Student: The target is a helix-turn-helix (iclR-type) domain protein from Halobacteria, and the binder is a nanobody. Target sequence: MTEQPTHQTAVETDHYAEEAPLTYLFGDSARVKIIGAFISERGRDISVSEVSRLAGVARSTVYNNIDTLERLDVIKHTRDIEGGHSPLYQFNDDSELGELLYRLEGVSLQKLIDEDYLG
Starting nanobody, numbered straight along the chain: QVQLVESGGGSVQAGGSLRLSCAASGSISYGYVVGWFRQAPGKEREGVAALFIQPGVTYYADSVKGRFTVSLDNAKNTVYLQMNSLKPEDTALYYCAAKRYAYKGVLVPEKYAYWGQGTQVTVSA

The predicted pose of the binder on its target:
């Protein structure tokens, strides 16, 4: 038995949050996709550039949404890198809104699987 | 990067049980899906089951639903495939694989970036 499709042909895709479970409930607006990116990266400090890549939206779009999500405690600013020029954020599952969004994503994913939406 | 090693394969009579293990040598805690695949002689590799590490949701091919269960031991960084009520048709080389979280292509081998070497499961009539 030989090696199957490998790392060389299956480079990790960067934009998987474009089709996050919450988009099935709320539509695929940039904000919903950005929330999906943060949920999928729960526990990691991620940059605006990384969110842009994961959500498949422009960096400027991420900036337009970050302030509101932070003020609502859905995400939190955790630290800066590169001398303060690159803020990092993390999904805030310690907040009530964060906790509920995380549970909603899980339930939504399970329902999509149960209804064979994912193939 | 992630390295995966399967173990637990063997021979068993129909109706028996086996538990496969997939030990990971890199972090698979966040943003990963772990899938189990199998390939019988002369057949295409097919998806068996998958675990979305977060939020801990499982997905099964129809042929194994109700008989196979995927679970995670986070402390050991190991995913298990519990196979109950085994049938001769389950005979195959079983692989674990991992990809970054993307809910499409859950049981599509070409979507997976990291692969183990496989462990043989043989179910005799």
């Amino acid at each position: 038995m030989t090696e199957q499709p490998t790392h060389q042909t299956a480079v990790e895709t960067d934009h998987y949050a474009e089709e996050a479970p919450l988009t099935y409930l709320f539509g695929d607006s940039a904000r919903v996709k950005i929330i999906g990116a943060f949920i999928s990266e729960r526990g990691r400090d991620i940059s605006v550039s990384e969110v842009s890549r994961l959500a498949g939206v422009a960096r400027s779009t991420v900036y337009n949404n970050i302030d509101t999500l932070e003020r609502l405690d859905v995400i939190k600013h955790t630290r800066d890198i590169e001398g303060g020029h690159s803020p990092l954020y993390q999904f805030n599952d310690d907040s009530e809104l964060g906790e509920l969004l995380y549970r909603l994503e899980g339930v939504s994913l399970q329902k999509l699987i149960d209804e064979d939406y994912l193939g | 990067q992630v390295q995966l090693v399967e173990s637990g394969g063997g021979s068993v009579q129909a109706g028996g049980s086996l538990r496969l293990s997939c030990a990971a040598s890199g972090s698979i805690s966040y943003g990963y899906v772990v899938g189990w695949f199998r390939q019988a002689p002369g057949k295409e590799r097919e998806g068996v089951a998958a675990l979305f590490i977060q939020p801990g949701v499982t997905y099964y091919a129809d042929s194994v639903k109700g008989r196979f269960t995927v679970s995670l031991d986070n402390a050991k960084n190991t995913v298990y495939l519990q196979m109950n009520s085994l049938k001769p048709e389950d005979t195959a080389l079983y692989y674990c694989a991992a990809k970054r979280y993307a809910y499409k292509g859950v049981l599509v081998p070409e979507k997976y970036a990291y692969w183990g070497q496989g462990t043989q499961v043989t179910v005799s009539a």
Where does the nanobody sit?

Tutor: Across several helices of the target. Of its three binding loops, CDR1 (around residues 27 to 31) lies near the target's S40 to R44. CDR2 (52 to 59) covers a nonpolar strip with L109 and I113, beside Y102. CDR3 (100 to 114) reaches Y16, E19 and Y24. Acidic target residues, such as E12, E19, E41 and E105, are scattered through the site. Everything here, poses and binding changes alike, comes from computation and not from experiment.

Student: Take the mutant V57I+Y112R. What do the old residues do?

Tutor: V57, in CDR2, lies against the target's L109 and Q110. Y112, late in CDR3, has no lasting target contact. The mutant is predicted to bind worse, so the template stays as it was. Its modelled pose is too uncertain to read contacts from, so the cause remains open.

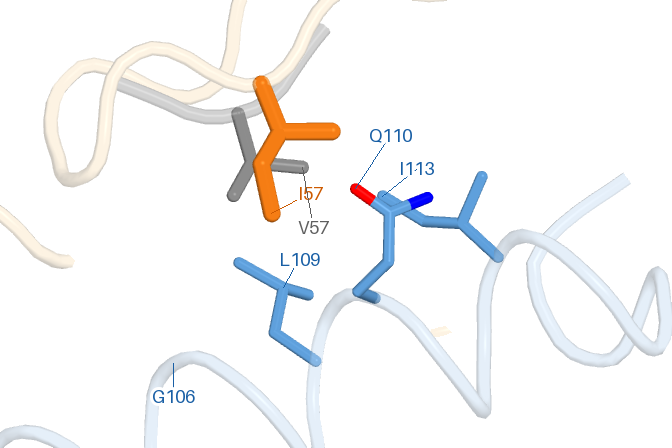
V57I in close-up, with the old side chain in gray, the new one in orange and the target's G106, L109, Q110 and I113 in blue. In every panel, a dashed line is a polar contact in that particular model; the text goes by what most predictions agree on, which may be fewer bonds.

Student: And A102S+Y114R, both in CDR3?

Tutor: A102 only grazes the target's Y16, while Y114 rests against E12. This double mutant is predicted to bind better and becomes the new template. S102 now grazes E19, and R114 holds no steady contact. The pose moves, though: in CDR2, Q54 gains a hydrogen bond to Y102 and P55 reaches E105, while V57 loses Q110. The gain may owe more to this resettling than to the new side chains themselves, and the two mutations can't be separated.

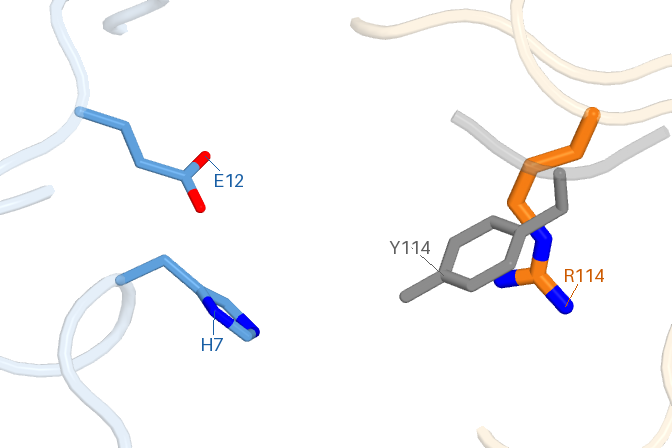
Y114R in close-up, with the target's H7 and E12.

Student: Now S27G+R100Y on that template.

Tutor: S27, in CDR1, has no steady partner on the target. R100, at the start of CDR3, lies along E12. Predicted binding is about the same, and the template is kept. Y100 turns to V11 instead, K104 picks up contact with E19, and G31 loses its backbone-to-backbone hydrogen bond with S40. Small gains and losses may simply cancel.

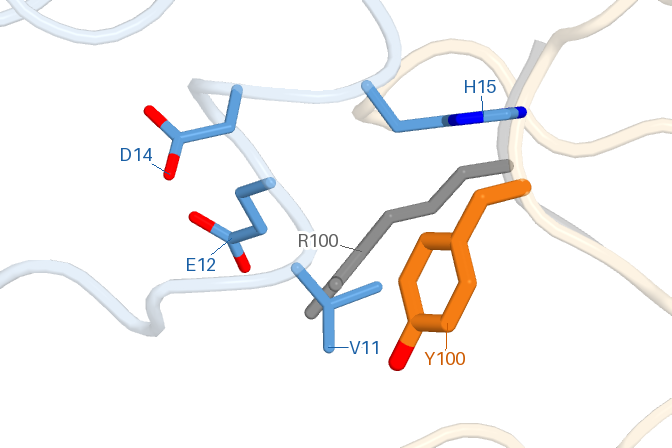
R100Y in close-up, with the target's V11, E12, D14 and H15.

Student: What about S102I+Y103F?

Tutor: S102 grazes E19. Y103, deeper in the interface, hydrogen-bonds to Y24 and also touches L112 and D116. The mutant is predicted to bind worse, so it is set aside. I102 leans on Y16, and F103 still covers Y24 and L112, adding E19 and L118. What phenylalanine lacks is a hydroxyl, so the lost hydrogen bond to Y24 may contribute, but I102 could be to blame as well.

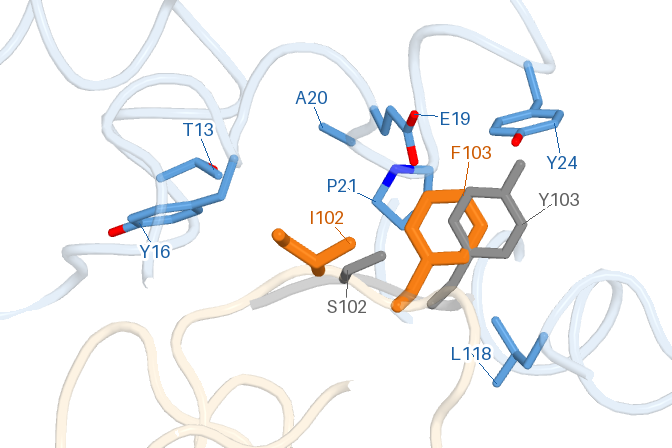
S102I and Y103F in close-up, with the target's T13, Y16, E19, A20, P21, Y24 and L118.

Student: Then S27R+Y59R, which adds two positive charges.

Tutor: S27 is still without a target contact, and Y59, at the end of CDR2, covers I113 and Y117. Predicted binding gets worse, and the template doesn't change. On paper R59 does well: it touches I113, forms a salt bridge with D116 and hydrogen-bonds to the backbone of G119. R27 merely skims G43. But the pose shifts, Q54 loses R42 and its hydrogen bond to Y102, and R100 comes near the like-charged R44. The new salt bridge probably doesn't repay those losses.

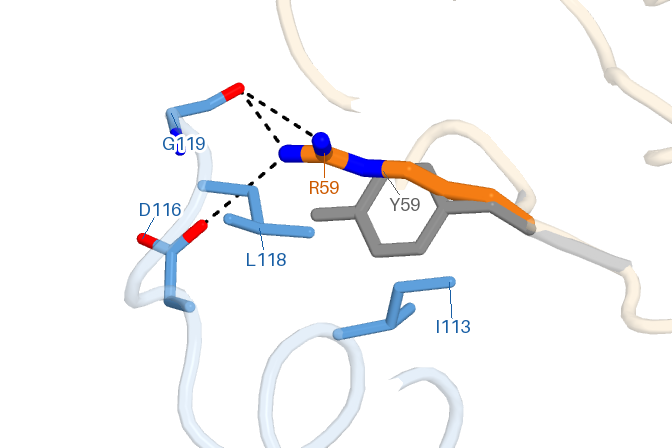
Y59R in close-up, with the target's I113, D116, L118 and G119.

Student: Does Y59W+S102D fare differently? It keeps an aromatic ring at 59.

Tutor: The starting contacts are the same: Y59 on I113 and Y117, S102 grazing E19. This mutant, too, is predicted to bind worse and is dropped. W59 spreads over I113, L118 and G119, while D102 skims T13 and Y16. One possible reason is that D102 brings a negative charge to a surface already rich in acids.

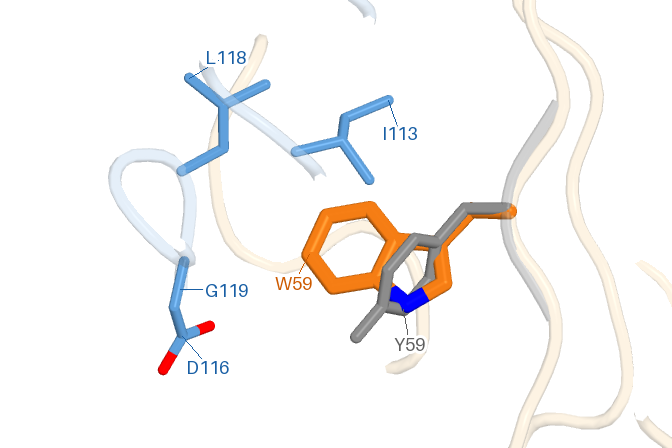
Y59W in close-up, with the target's I113, D116, L118 and G119.

Student: Next, G31R+Y59I.

Tutor: G31, in CDR1, offers only its backbone, bonded to the backbone of S40. Y59 is as before. The mutant is predicted to bind better, and it is the template from here on. R31 forms a salt bridge with D14 and lies against Y16; I59 keeps I113 but not Y117. With the shifted pose, R100 hydrogen-bonds to the backbone of T13, Y101 reaches E19 and K104 reaches D116. A positive charge facing acidic residues is a plausible help, though I59 arrives with it.

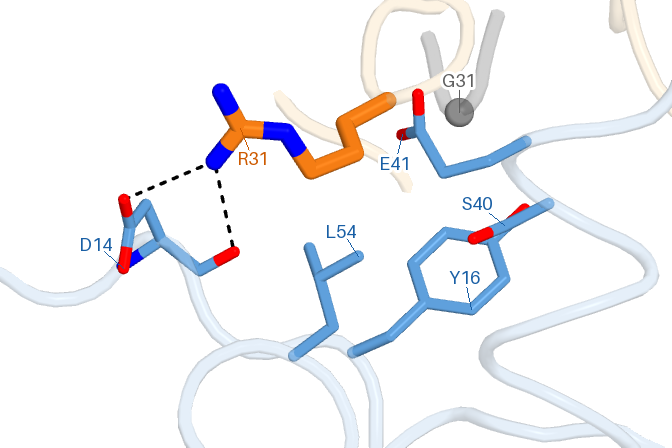
G31R in close-up, with the target's D14, Y16, S40, E41 and L54.

Student: How about Y30P+R100A?

Tutor: Y30, in CDR1, touches S40, E41 and R44, and R100 has that hydrogen bond to the backbone of T13. Predicted binding is about the same, so the template stands. P30 retains only S40, and A100 just brushes V11. Losing so much contact at no clear cost suggests that neither side chain matters greatly.

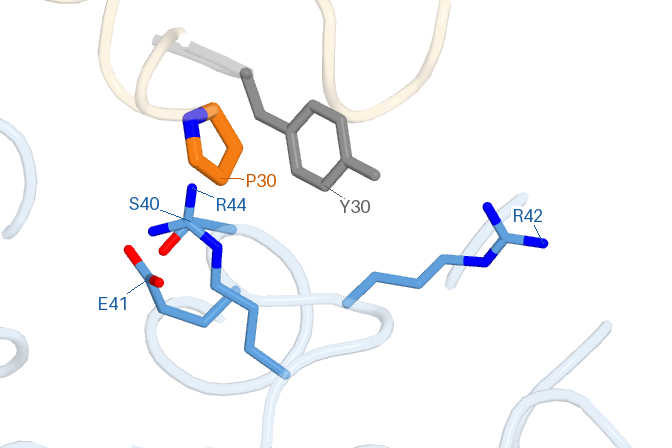
Y30P in close-up, with the target's S40, E41, R42 and R44.

Student: And P55F+V57L, two larger side chains in CDR2?

Tutor: P55 touches Y102, E105, G106 and L109, and its backbone hydrogen-bonds to Y102. V57 sits on G106 and L109. The pair is predicted to bind worse and isn't carried forward. F55 touches the same four residues without the backbone hydrogen bond, and L57 trades G106 for Q110. Q54 loses R42 and its hydrogen bond to Y102. The added bulk may be pushing CDR2 out of place, even though R31 gains a salt bridge with E41.

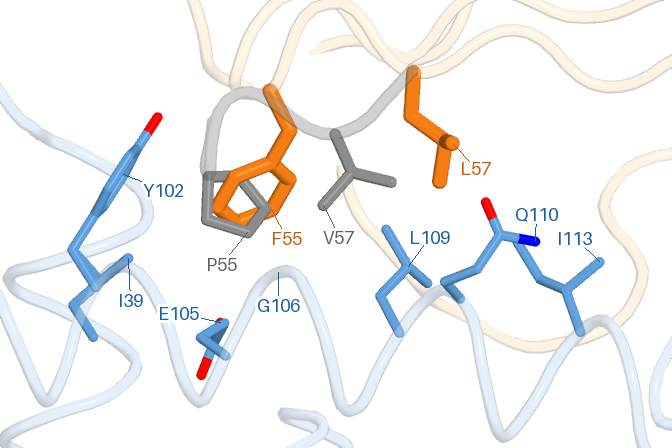
P55F and V57L in close-up, with the target's I39, Y102, E105, G106, L109, Q110 and I113.

Student: Now Y101D+G105R, both in CDR3.

Tutor: Y101 lies among Y16, E19, P21 and L109, and the backbone of G105 hydrogen-bonds to D116. The mutant is predicted to bind far worse, and the template stays. No trustworthy pose emerges, so new contacts can't be described. Aspartate is a poor stand-in for a tyrosine ring, and it would sit near acidic E19, but R105 may share the blame.

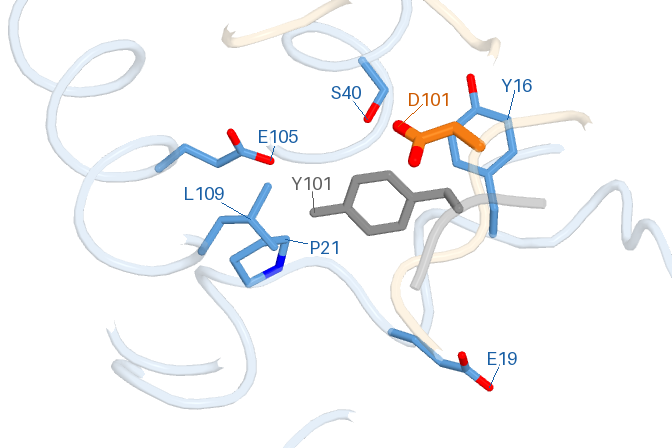
Y101D in close-up, with the target's Y16, E19, P21, S40, E105 and L109.

Student: Y101P+Y103I leaves G105 alone. What happens there?

Tutor: Y101 has the contacts just described, and Y103 touches Y24, L112 and D116. Again the prediction is far worse binding, and the mutant is rejected. P101 keeps only Y16. I103 meets E19, P21, Y24, L109 and L118, yet Q54 loses its hydrogen bond to Y102. Both mutations remove an aromatic ring, which is the likeliest common thread.

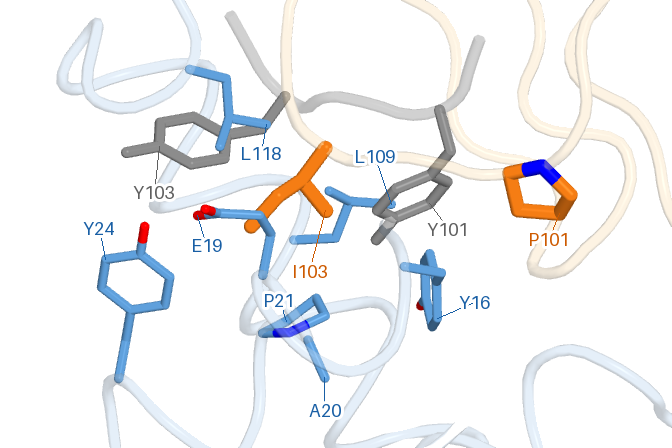
Y101P and Y103I in close-up, with the target's Y16, E19, A20, P21, Y24, L109 and L118.

Student: Then Q54G+G105R?

Tutor: Q54, in CDR2, touches S40, R42 and Y102 and hydrogen-bonds to Y102; G105 has its backbone bond to D116. Predicted binding drops a long way, so the template survives. G54 reaches Y102 only through its backbone, and R105 barely meets L118. P55 lets go of Y102 as well, while R100 gains a salt bridge with E12. Glycine has no side chain to replace glutamine's contacts, but R105 also costs a backbone bond.

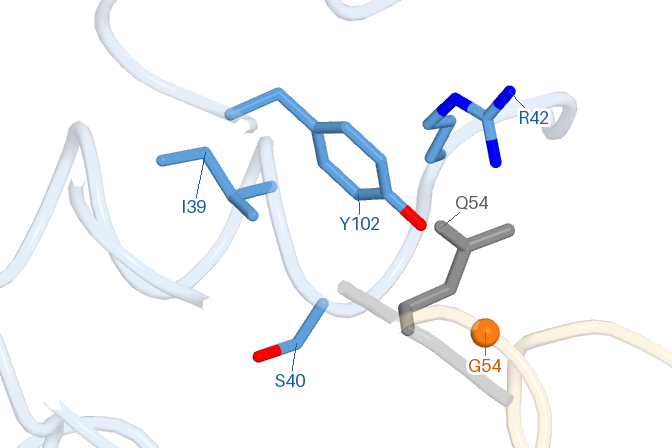
Q54G in close-up, with the target's I39, S40, R42 and Y102.

Student: G56E+V57I brings isoleucine back at 57.

Tutor: It does, with a different partner. G56 grazes Y102, and V57 sits on G106 and L109. The mutant is predicted to bind worse and goes no further. E56 still only grazes Y102. I57 touches L109, Q110 and I113, but Q54 loses both S40 and Y102. Isoleucine's extra size may disturb the neighboring residues, although E56 could play a part.

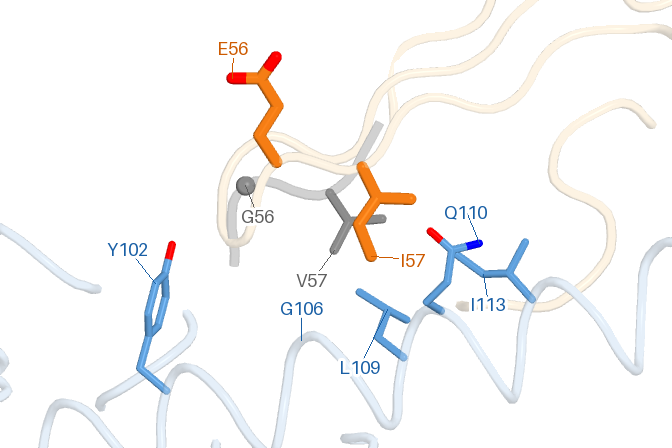
G56E and V57I in close-up, with the target's Y102, G106, L109, Q110 and I113.

Student: What about Y30G+K111E?

Tutor: Y30 touches S40, E41 and R44, while K111, in CDR3, touches nothing on the target. This mutant is predicted to bind better and replaces the template. G30 makes a backbone-to-backbone hydrogen bond with S40, S29 now hydrogen-bonds to E41, and R31 forms a salt bridge with E41. R100 loses its bond to T13. The smaller glycine may let CDR1 settle closer. E111 still has no steady contact, so any share it has in the gain is unexplained.

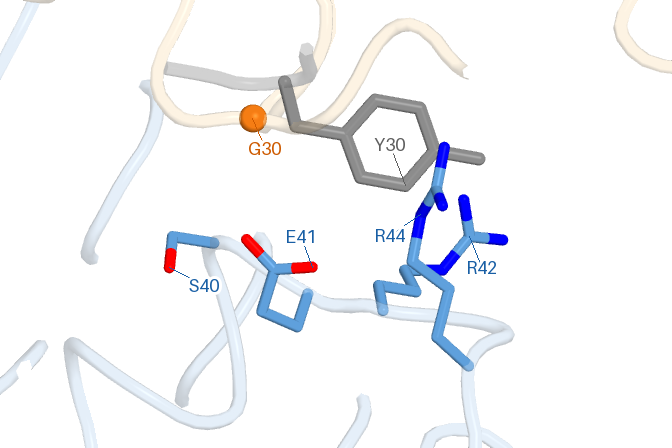
Y30G in close-up, with the target's S40, E41, R42 and R44.

Student: On that template, R31G+V57D.

Tutor: R31 has its salt bridge with E41 and lies against L54; V57 covers G106 and L109. The mutant is predicted to bind far worse, and the template holds. The pose is too unsure to interpret. By inference, one mutation deletes a charge that pairs with E41 and the other puts a charge against nonpolar L109.

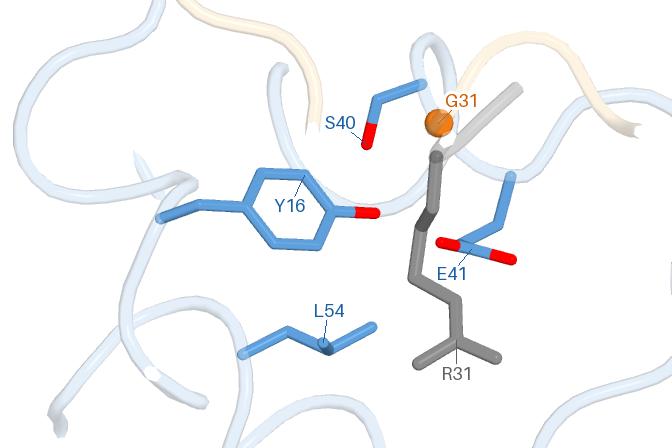
R31G in close-up, with the target's Y16, S40, E41 and L54.

Student: Could arginine work at 101, as in Y101R+Y103F?

Tutor: Y101 still spans Y16, E19, P21 and L109. Y103 touches E19, Y24, L112, I113 and D116 and hydrogen-bonds to Y24. The computed answer is far worse binding, so the template is unchanged. R101 contacts and hydrogen-bonds to Y16 and forms a salt bridge with E105, but gives up E19, P21 and L109. F103 loses E19 and the hydrogen bond. A salt bridge apparently doesn't make up for the lost tyrosine contacts.

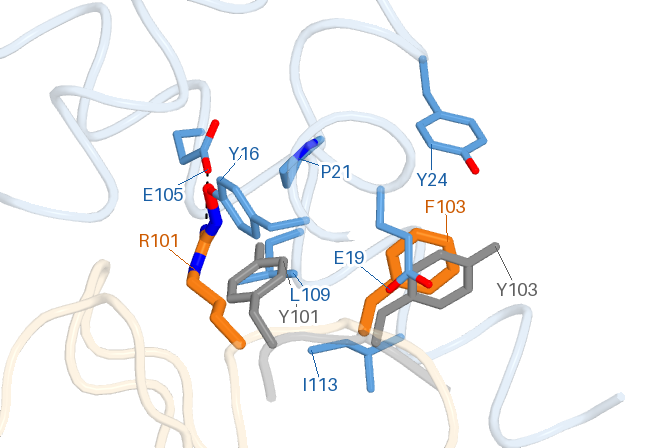
Y101R and Y103F in close-up, with the target's Y16, E19, P21, Y24, E105, L109 and I113.

Student: And F52Y+R100Q?

Tutor: F52, in CDR2, lies on L109 and I113, and R100 touches H15. Predicted binding is about the same, and the template remains. Y52 covers the same two residues, since it keeps the ring, and Q100 moves to E12. Y103 loses its hydrogen bond to Y24 here, so that bond alone may not be decisive.

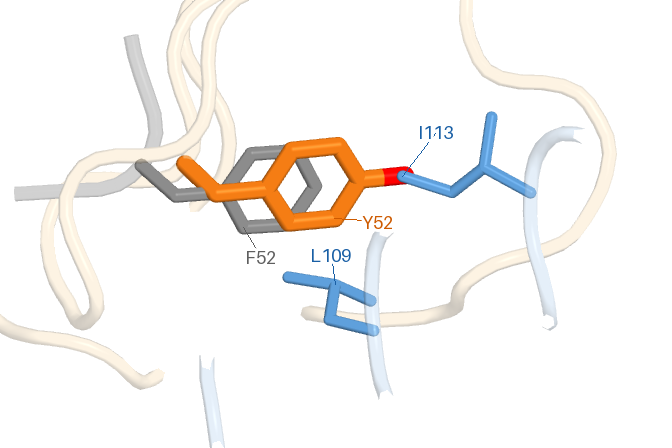
F52Y in close-up, with the target's L109 and I113.

Student: Finally, S102I+K104R.

Tutor: S102 now hydrogen-bonds to E19, and K104 lies against D116. The mutant is predicted to bind far worse and is not adopted. I102 touches E19 but can't hydrogen-bond through its side chain. R104 forms a salt bridge with E19, while the shifted pose costs R31 its salt bridge with E41. Those two losses may outweigh the new one.

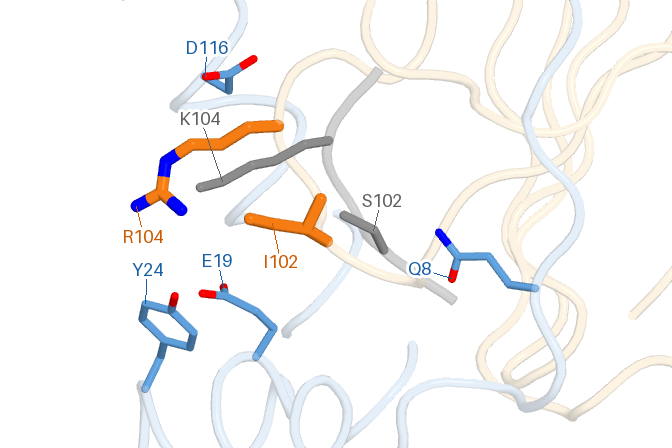
S102I and K104R in close-up, with the target's Q8, E19, Y24 and D116.

Student: So which design ends up best?

Tutor: The Y30G+K111E mutant, which also carries A102S, Y114R, G31R and Y59I. It is predicted to bind far better than the starting nanobody, with moderate confidence in the modelled interface. Final sequence: QVQLVESGGGSVQAGGSLRLSCAASGSISGRYVVGWFRQAPGKEREGVAALFIQPGVTIYADSVKGRFTVSLDNAKNTVYLQMNSLKPEDTALYYCAAKRYSYKGVLVPEEYARWGQGTQVTVSA

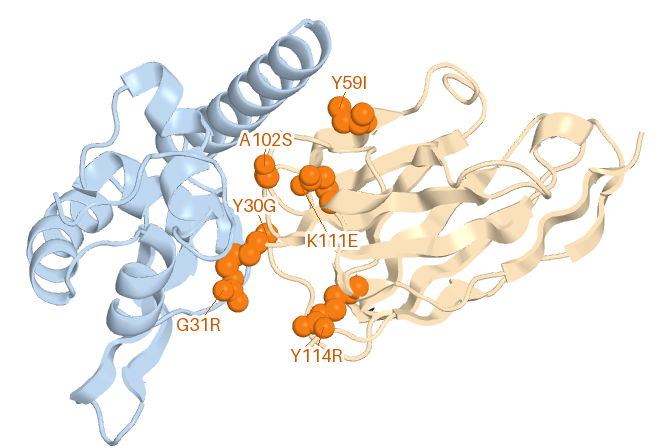
The whole final complex, with the target in pale blue, the binder in pale orange and the side chains that differ from the start as orange spheres.

Student: What does this target want from a binder?

Tutor: The predictions favor tyrosine at 101, lying among Y16, E19, P21 and L109: aspartate, proline and arginine all come out far worse, though always with a second mutation. They also favor tyrosine at 103, against Y24 and L112, with less certainty about its hydroxyl.

In CDR2, they favor an aromatic ring at 52 on L109 and I113, glutamine at 54 for Y102, and compact proline and valine at 55 and 57. Isoleucine, leucine and aspartate at 57 all sit in weaker mutants. At 59, isoleucine on I113 appears in a gain, while arginine and tryptophan appear in losses.

In CDR1, they favor glycine at 30 beside arginine at 31, whose charge can meet E41. In CDR3, small, polar serine suits 102 near E19, and glycine is the safer choice at 105. Position 100 tolerates several side chains.

What to avoid is extra bulk in CDR2, acids at 57, 101 or 102, and trading Y101's broad contact for a single salt bridge. Because mutations came in pairs, most of these lessons remain inferences, and whether any of these designs truly binds is unknown.